# Fitting a minibinder to a baculovirus Ac29-like protein

How do you grip a surface that is both greasy and charged? On the Ac29-like protein from Alphabaculovirus, our site mixes leucines, methionines and phenylalanines with lysines and arginines. A binder must cover the hydrocarbon while leaving the charges access to water or a partner.

Here is the target: MPIVYGDNSNSSKSDLVKRSKDDSLRNKLNQILQAKKQLSIQMQHWERIKRITKDPKEVADIEQKLTKLRMDFLKFGSENF

Our starting point is a helical minibinder of 70 residues: SSSSLEKKEVLEKIKEIQQIQKEQPKFMKETLKQMKKNGVSAAARRSFEKSWKKNMKETEEIIEELLKNL

Every structure and effect on binding that follows is a model's estimate, not a measurement. Each mutant is built on the best design so far and compared with it.

## Glutamate 65 to glutamine

We begin in the binder's second helix, changing glutamate 65 to glutamine, and predicted binding is much weaker. Glu65 lies against the target's Leu25, but the mutant has no reliable placement. Since the shape hardly changes, the lost charge may matter.

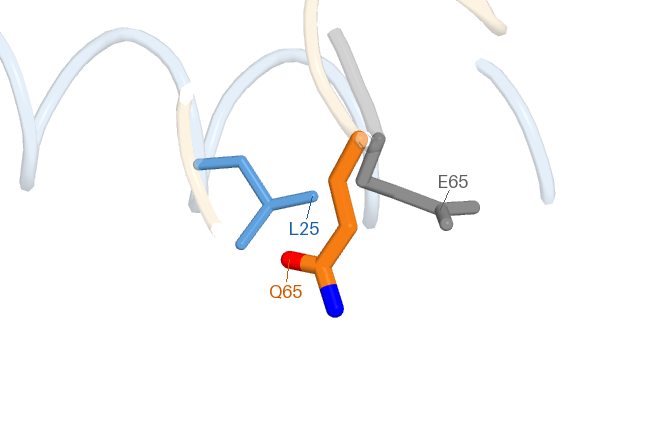
Glutamate 65 to glutamine is overlaid on the earlier pose near Leu25, with the old side chain gray, the new one orange and target residues blue. Throughout, dashed lines are the polar contacts of just the one model drawn; the text follows the consensus of the predictions, so the two can differ.

## Isoleucine 20 to valine, methionine 28 to isoleucine

Changing isoleucine 20 to valine and methionine 28 to isoleucine ranks far lower. In the first helix, Ile20 meets the target's Lys36 and Phe73, and Met28 reaches its Leu74. The mutant cannot be placed with confidence. Shorter side chains may fall short, though we cannot blame either individually.

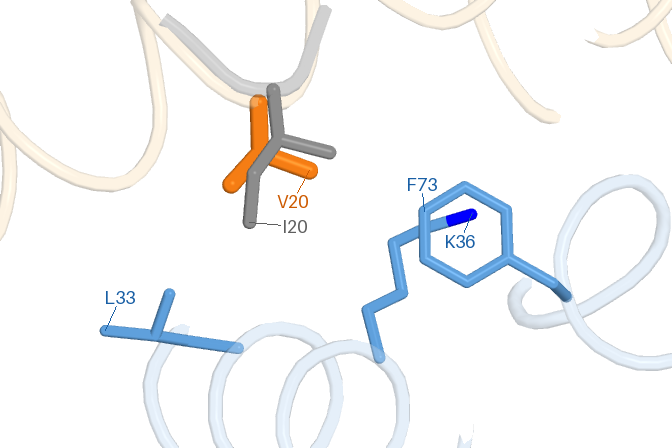
Isoleucine 20 to valine is overlaid on the earlier pose beside target Leu33, Lys36 and Phe73.

## Glutamate 16 to proline

The calculation strongly disfavors glutamate 16 to proline. Glu16 rests on the target's Leu33 and forms a salt bridge with its Lys37, whereas the mutant finds no dependable pose. Proline removes the charge and probably disrupts the first helix.

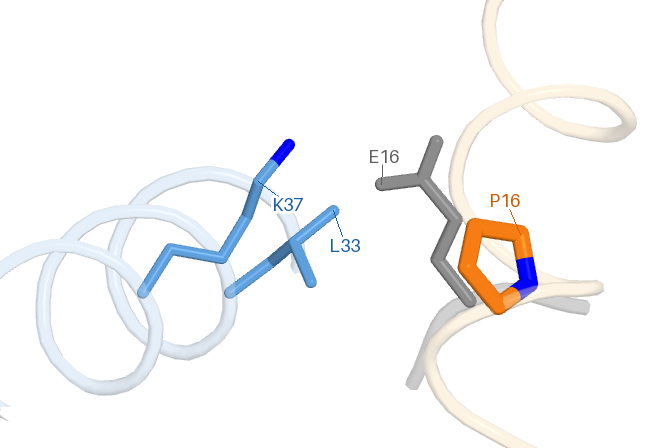
Glutamate 16 to proline is overlaid on the earlier pose near target Leu33 and Lys37.

## Asparagine 55 to phenylalanine

Asparagine 55 to phenylalanine, in the second helix, is predicted to bind better. Asn55 hydrogen-bonds to the backbone of the target's Lys75 and touches Gly77. The ring instead settles against target Ile32 and Lys75, and the binder's Ile17 also gains Ile32. Covering hydrocarbon apparently outweighs the hydrogen bond. We carry Phe55 forward.

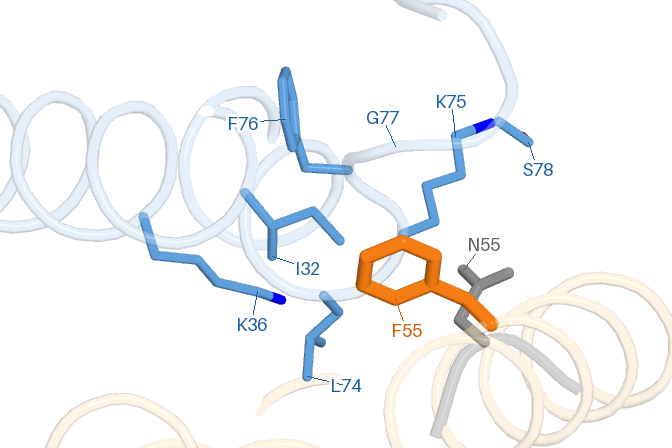
Asparagine 55 to phenylalanine is shown with target residues including Ile32, Lys75 and Gly77.

## Valine 10 to lysine, isoleucine 14 to leucine

With valine 10 to lysine and isoleucine 14 to leucine, the design ranks far lower. Val10 sits against the target's Arg26, while Ile14 only grazes its Leu29. No convincing pose emerges for the mutant. Lysine beside arginine could be repulsive, but the mutations are not tested separately.

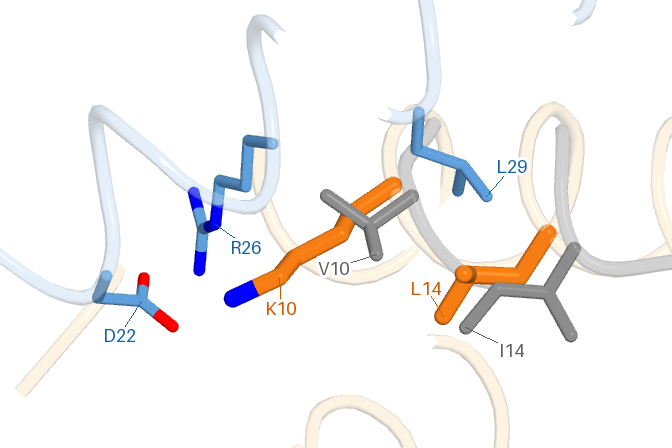
Valine 10 to lysine and isoleucine 14 to leucine are overlaid on the earlier pose near target Asp22, Arg26 and Leu29.

## Serine 51 to tyrosine

Serine 51 to tyrosine is predicted to destabilize the complex greatly. Ser51, in the second helix, has no consistent partner. Tyrosine reaches the target's Leu33 and Phe81, but the binder shifts position, so these contacts may come at the expense of the earlier fit.

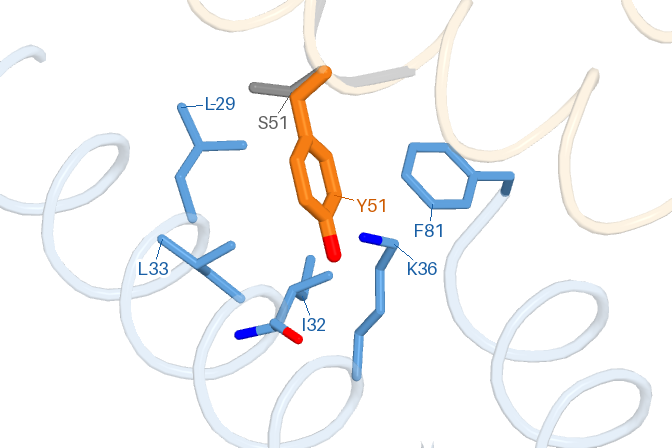
Serine 51 to tyrosine is shown near target Leu33 and Phe81, with the old binder overlaid on the new pose.

## Glutamine 24 to aspartate

For glutamine 24 to aspartate, predicted binding is far weaker. Gln24 lies against the target's Phe73 and Leu74, and aspartate trades both for a salt bridge with Lys36. Despite gains elsewhere, binder Ile20, Met28 and Phe48 lose target Phe73, Leu74 and Lys75, respectively. The bridge alone seems unable to repay that packing.

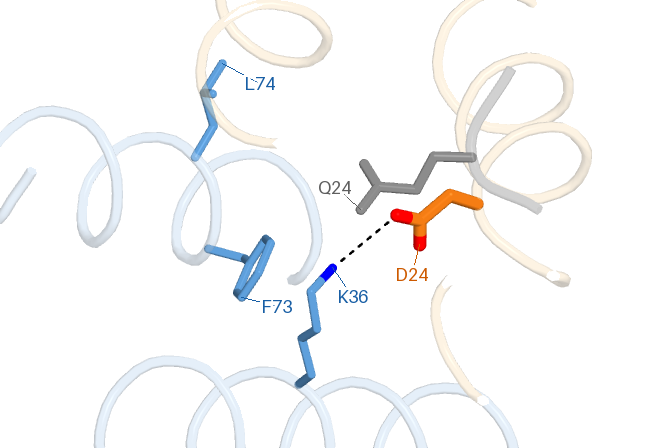
Glutamine 24 to aspartate is shown with target Lys36, Phe73 and Leu74.

## Phenylalanine 48 to tryptophan, isoleucine 63 to leucine

Together, phenylalanine 48 to tryptophan and isoleucine 63 to leucine rank much lower. Phe48 nestles among the target's Met71, Leu74 and Lys75, and Ile63 just brushes its Leu29. The mutant's placement is uncertain. The larger ring may not fit, although leucine could also contribute.

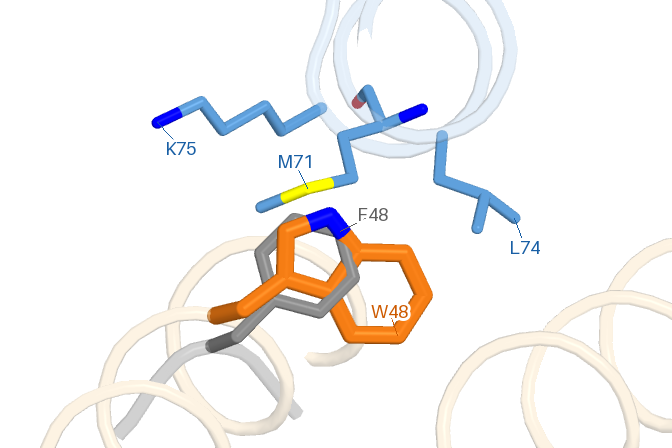
Phenylalanine 48 to tryptophan is overlaid on the earlier pose beside target Met71, Leu74 and Lys75.

## Glutamine 34 to glutamate

Glutamine 34 to glutamate is heavily disfavored by the calculation. Gln34, in the first helix, only skims the target's Thr67, yet the mutant has no trustworthy pose. That faint contact explains little, though repulsion from the target's nearby Glu63 is possible.

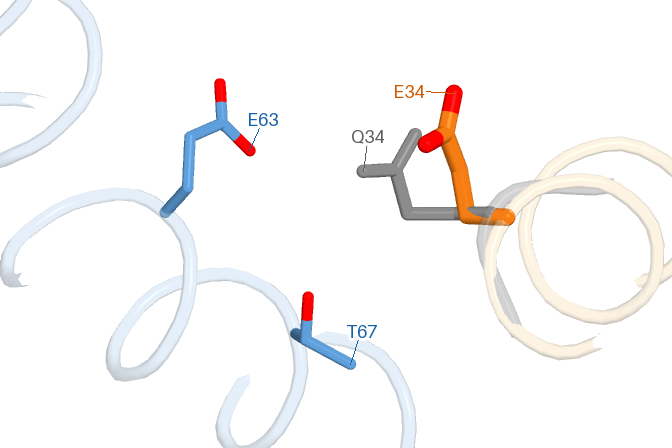
Glutamine 34 to glutamate is overlaid on the earlier pose near target Glu63 and Thr67.

## Glutamine 21 to methionine, glutamine 34 to asparagine

Changing glutamine 21 to methionine and glutamine 34 to asparagine gives weaker predicted binding. Position 21 loses its light touch on the target's Lys36, and position 34 grazes Arg70 instead of Thr67. Binder Lys13 gains packing against target Asn30, but Ile20 and Gln24 lose Phe73, and Ile62 loses Leu29. Those losses may explain the result without telling us which mutation is responsible.

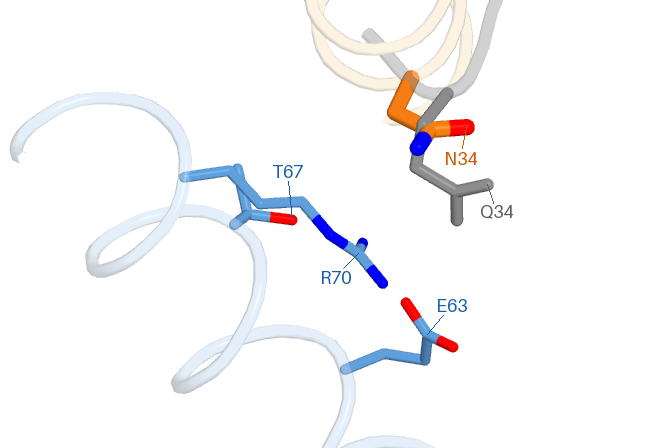
Glutamine 34 to asparagine is shown with target Glu63, Thr67 and Arg70.

## Isoleucine 14 to leucine, phenylalanine 27 to aspartate

The pairing of isoleucine 14 to leucine with phenylalanine 27 to aspartate is predicted to bind far worse. Ile14 is peripheral, but Phe27 fits among the target's Met43, Arg70, Phe73 and Leu74, and the mutant cannot be reliably positioned. Replacing that ring with a small charged group looks costly, although Leu14 appears in both this mutant and an earlier poorly ranked one.

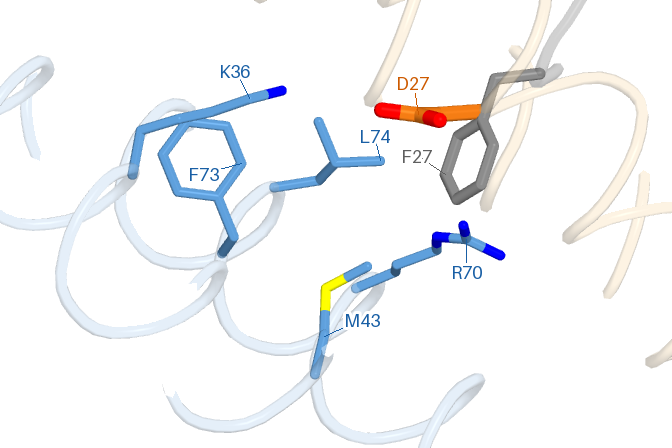
Phenylalanine 27 to aspartate is shown with target residues including Met43, Arg70, Phe73 and Leu74.

## Glutamate 58 to phenylalanine

Glutamate 58 to phenylalanine ranks far lower. Glu58, in the second helix, has no lasting contact with the target, and the mutant yields no credible pose. The contacts leave this unexplained.

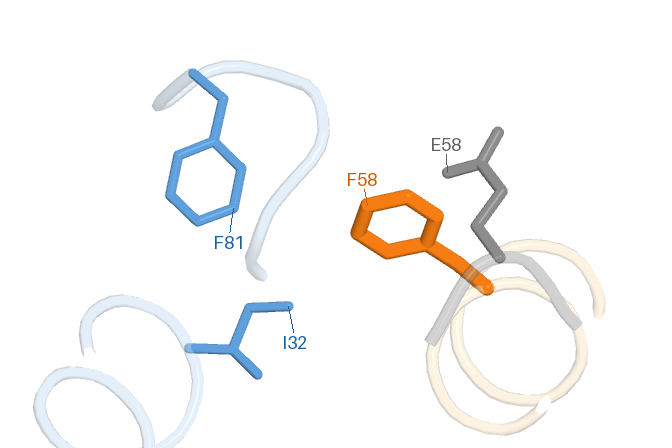
Glutamate 58 to phenylalanine is overlaid on the earlier pose near target Ile32 and Phe81.

## Lysine 13 to leucine

Lysine 13 to leucine leaves predicted binding about the same. Lys13 hydrogen-bonds to the target's Asn30 and leans on Leu33, while leucine lies against both and adds Leu29. Binder Phe55 also exchanges target Lys75 for Phe81. The trades seem to cancel, and Lys13 stays.

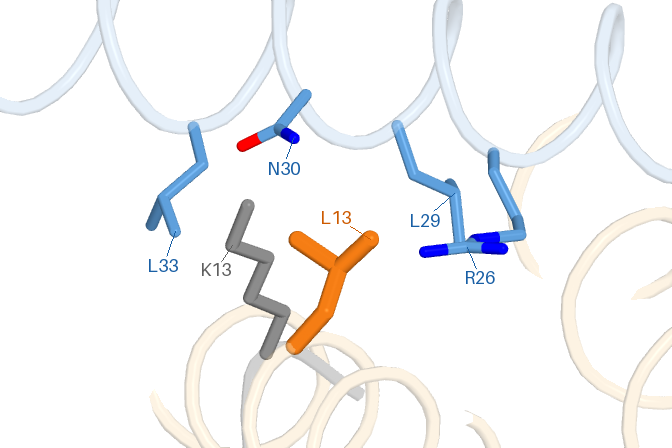
Lysine 13 to leucine is shown with target Arg26, Leu29, Asn30 and Leu33.

## Glutamate 23 to leucine, glutamine 24 to aspartate

Combining glutamate 23 to leucine with glutamine 24 to aspartate is predicted to stabilize the complex. Glu23 has no steady partner, but leucine reaches the target's Phe73. Asp24 now bridges to Lys36 while retaining Phe73 and Leu74. Farther away, binder Ile63 replaces Leu66 against target Leu29, and Asn69 reaches target Lys18.

Recall that Asp24 alone ranks far lower. Leu23 therefore makes the difference in its presence, perhaps by securing the packing or removing a neighboring negative charge. Leu23 alone is untested, and we carry both forward.

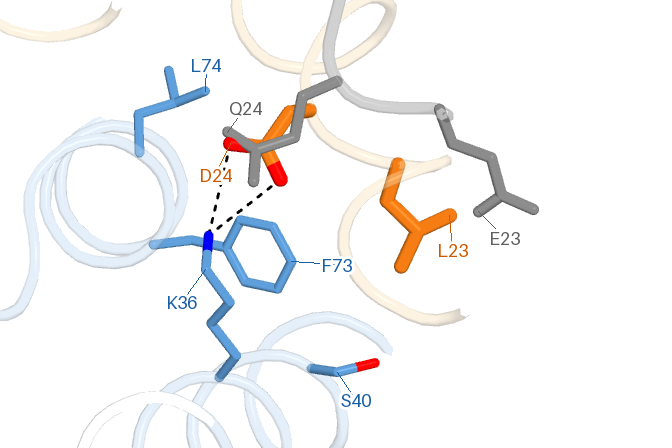
Glutamate 23 to leucine and glutamine 24 to aspartate are shown with target Lys36, Ser40, Phe73 and Leu74.

## Lysine 13 to leucine, serine 51 to tyrosine

On this background, lysine 13 to leucine with serine 51 to tyrosine ranks much lower. Leu13 firms up light contacts with the target's Leu29, Asn30 and Leu33, and position 51 moves from Lys75, which serine now touches, to Leu74. Binder Phe27 and Thr31 gain contacts, but Ile20, Leu23 and Asp24 all lose target Phe73, plausibly the greater cost.

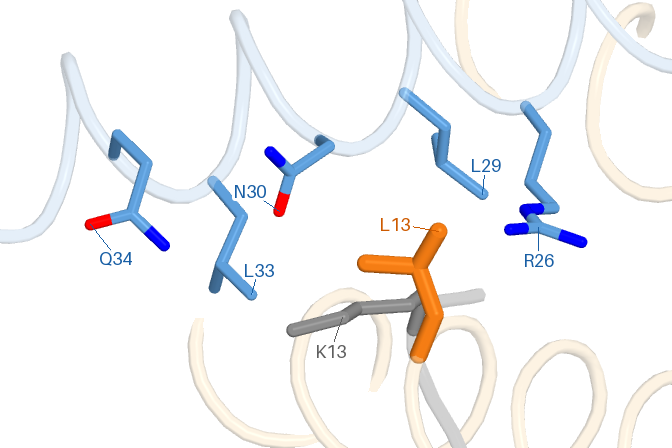
Lysine 13 to leucine is shown with target residues including Leu29, Asn30 and Leu33.

## Methionine 28 to leucine

Methionine 28 to leucine ranks about level. Both side chains meet the target's Leu74, so either hydrophobic shape seems adequate. We keep Met28.

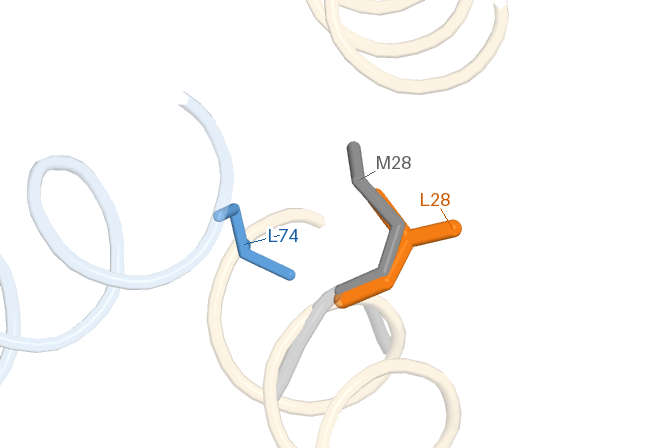
Methionine 28 to leucine is shown beside target Leu74.

## Serine 51 to tyrosine

By itself, serine 51 to tyrosine now makes little difference to predicted binding. Serine's contact with the target's Lys75 disappears, and tyrosine finds no regular partner. Its effect apparently depends on the surrounding sequence, and this mutation alone cannot explain the drop seen with Leu13. Ser51 stays.

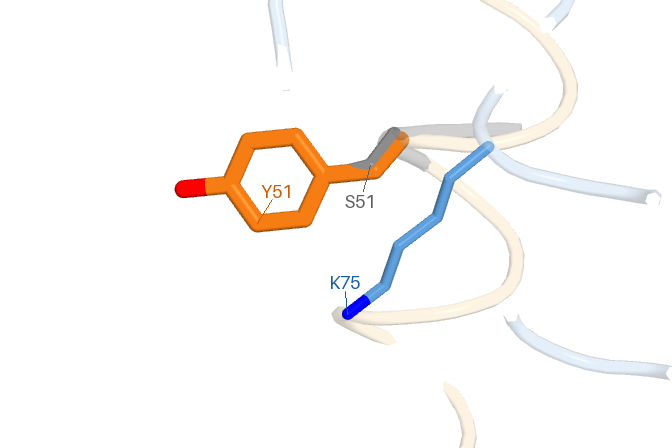
Serine 51 to tyrosine is shown near target Lys75.

## What this target wants

The best design overall carries Leu23, Asp24 and Phe55. It ranks higher than the start, with a confidently predicted interface.

Its sequence is: SSSSLEKKEVLEKIKEIQQIQKLDPKFMKETLKQMKKNGVSAAARRSFEKSWKKFMKETEEIIEELLKNL

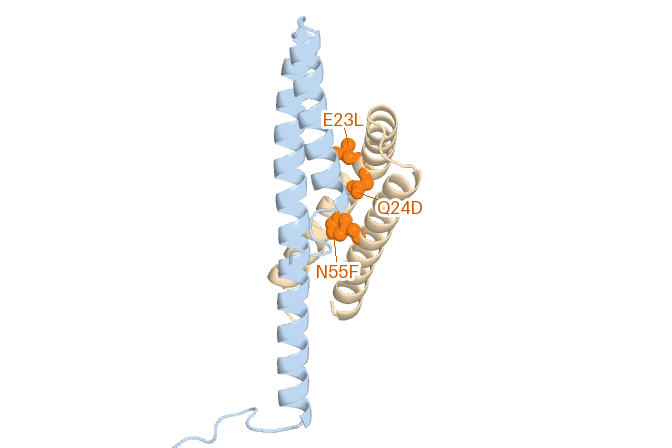
The final complex shows the target in pale blue, the binder in pale orange and the changed side chains as orange spheres.

The predictions favor hydrophobic cover for the target's Phe73 and Leu74, supplied by binder Ile20, Leu23, Phe27, Phe48, Trp52 and either methionine or leucine at 28. An aromatic ring at binder position 55 suits target Ile32 and the stretch around Lys75. The binder's Ile17, Ile62, Ile63 and Leu66 extend the cover across target Leu25, Leu29 and Leu33.

Around this core, acidic side chains meet the target's positive charges: binder Glu6, Glu16, Glu30 and Glu65 pair with Arg19, Lys37, Arg70 and Lys21, respectively. Asp24 pairs with target Lys36, but is favored only alongside Leu23.

The calculations argue against proline at binder position 16, neutralizing Glu65, glutamate at 34 and phenylalanine at 58, while tyrosine at 51 is neutral at best. Above all, they favor preserving the packing around the target's Phe73, since mutants that loosen it rank lower even when they gain contacts elsewhere.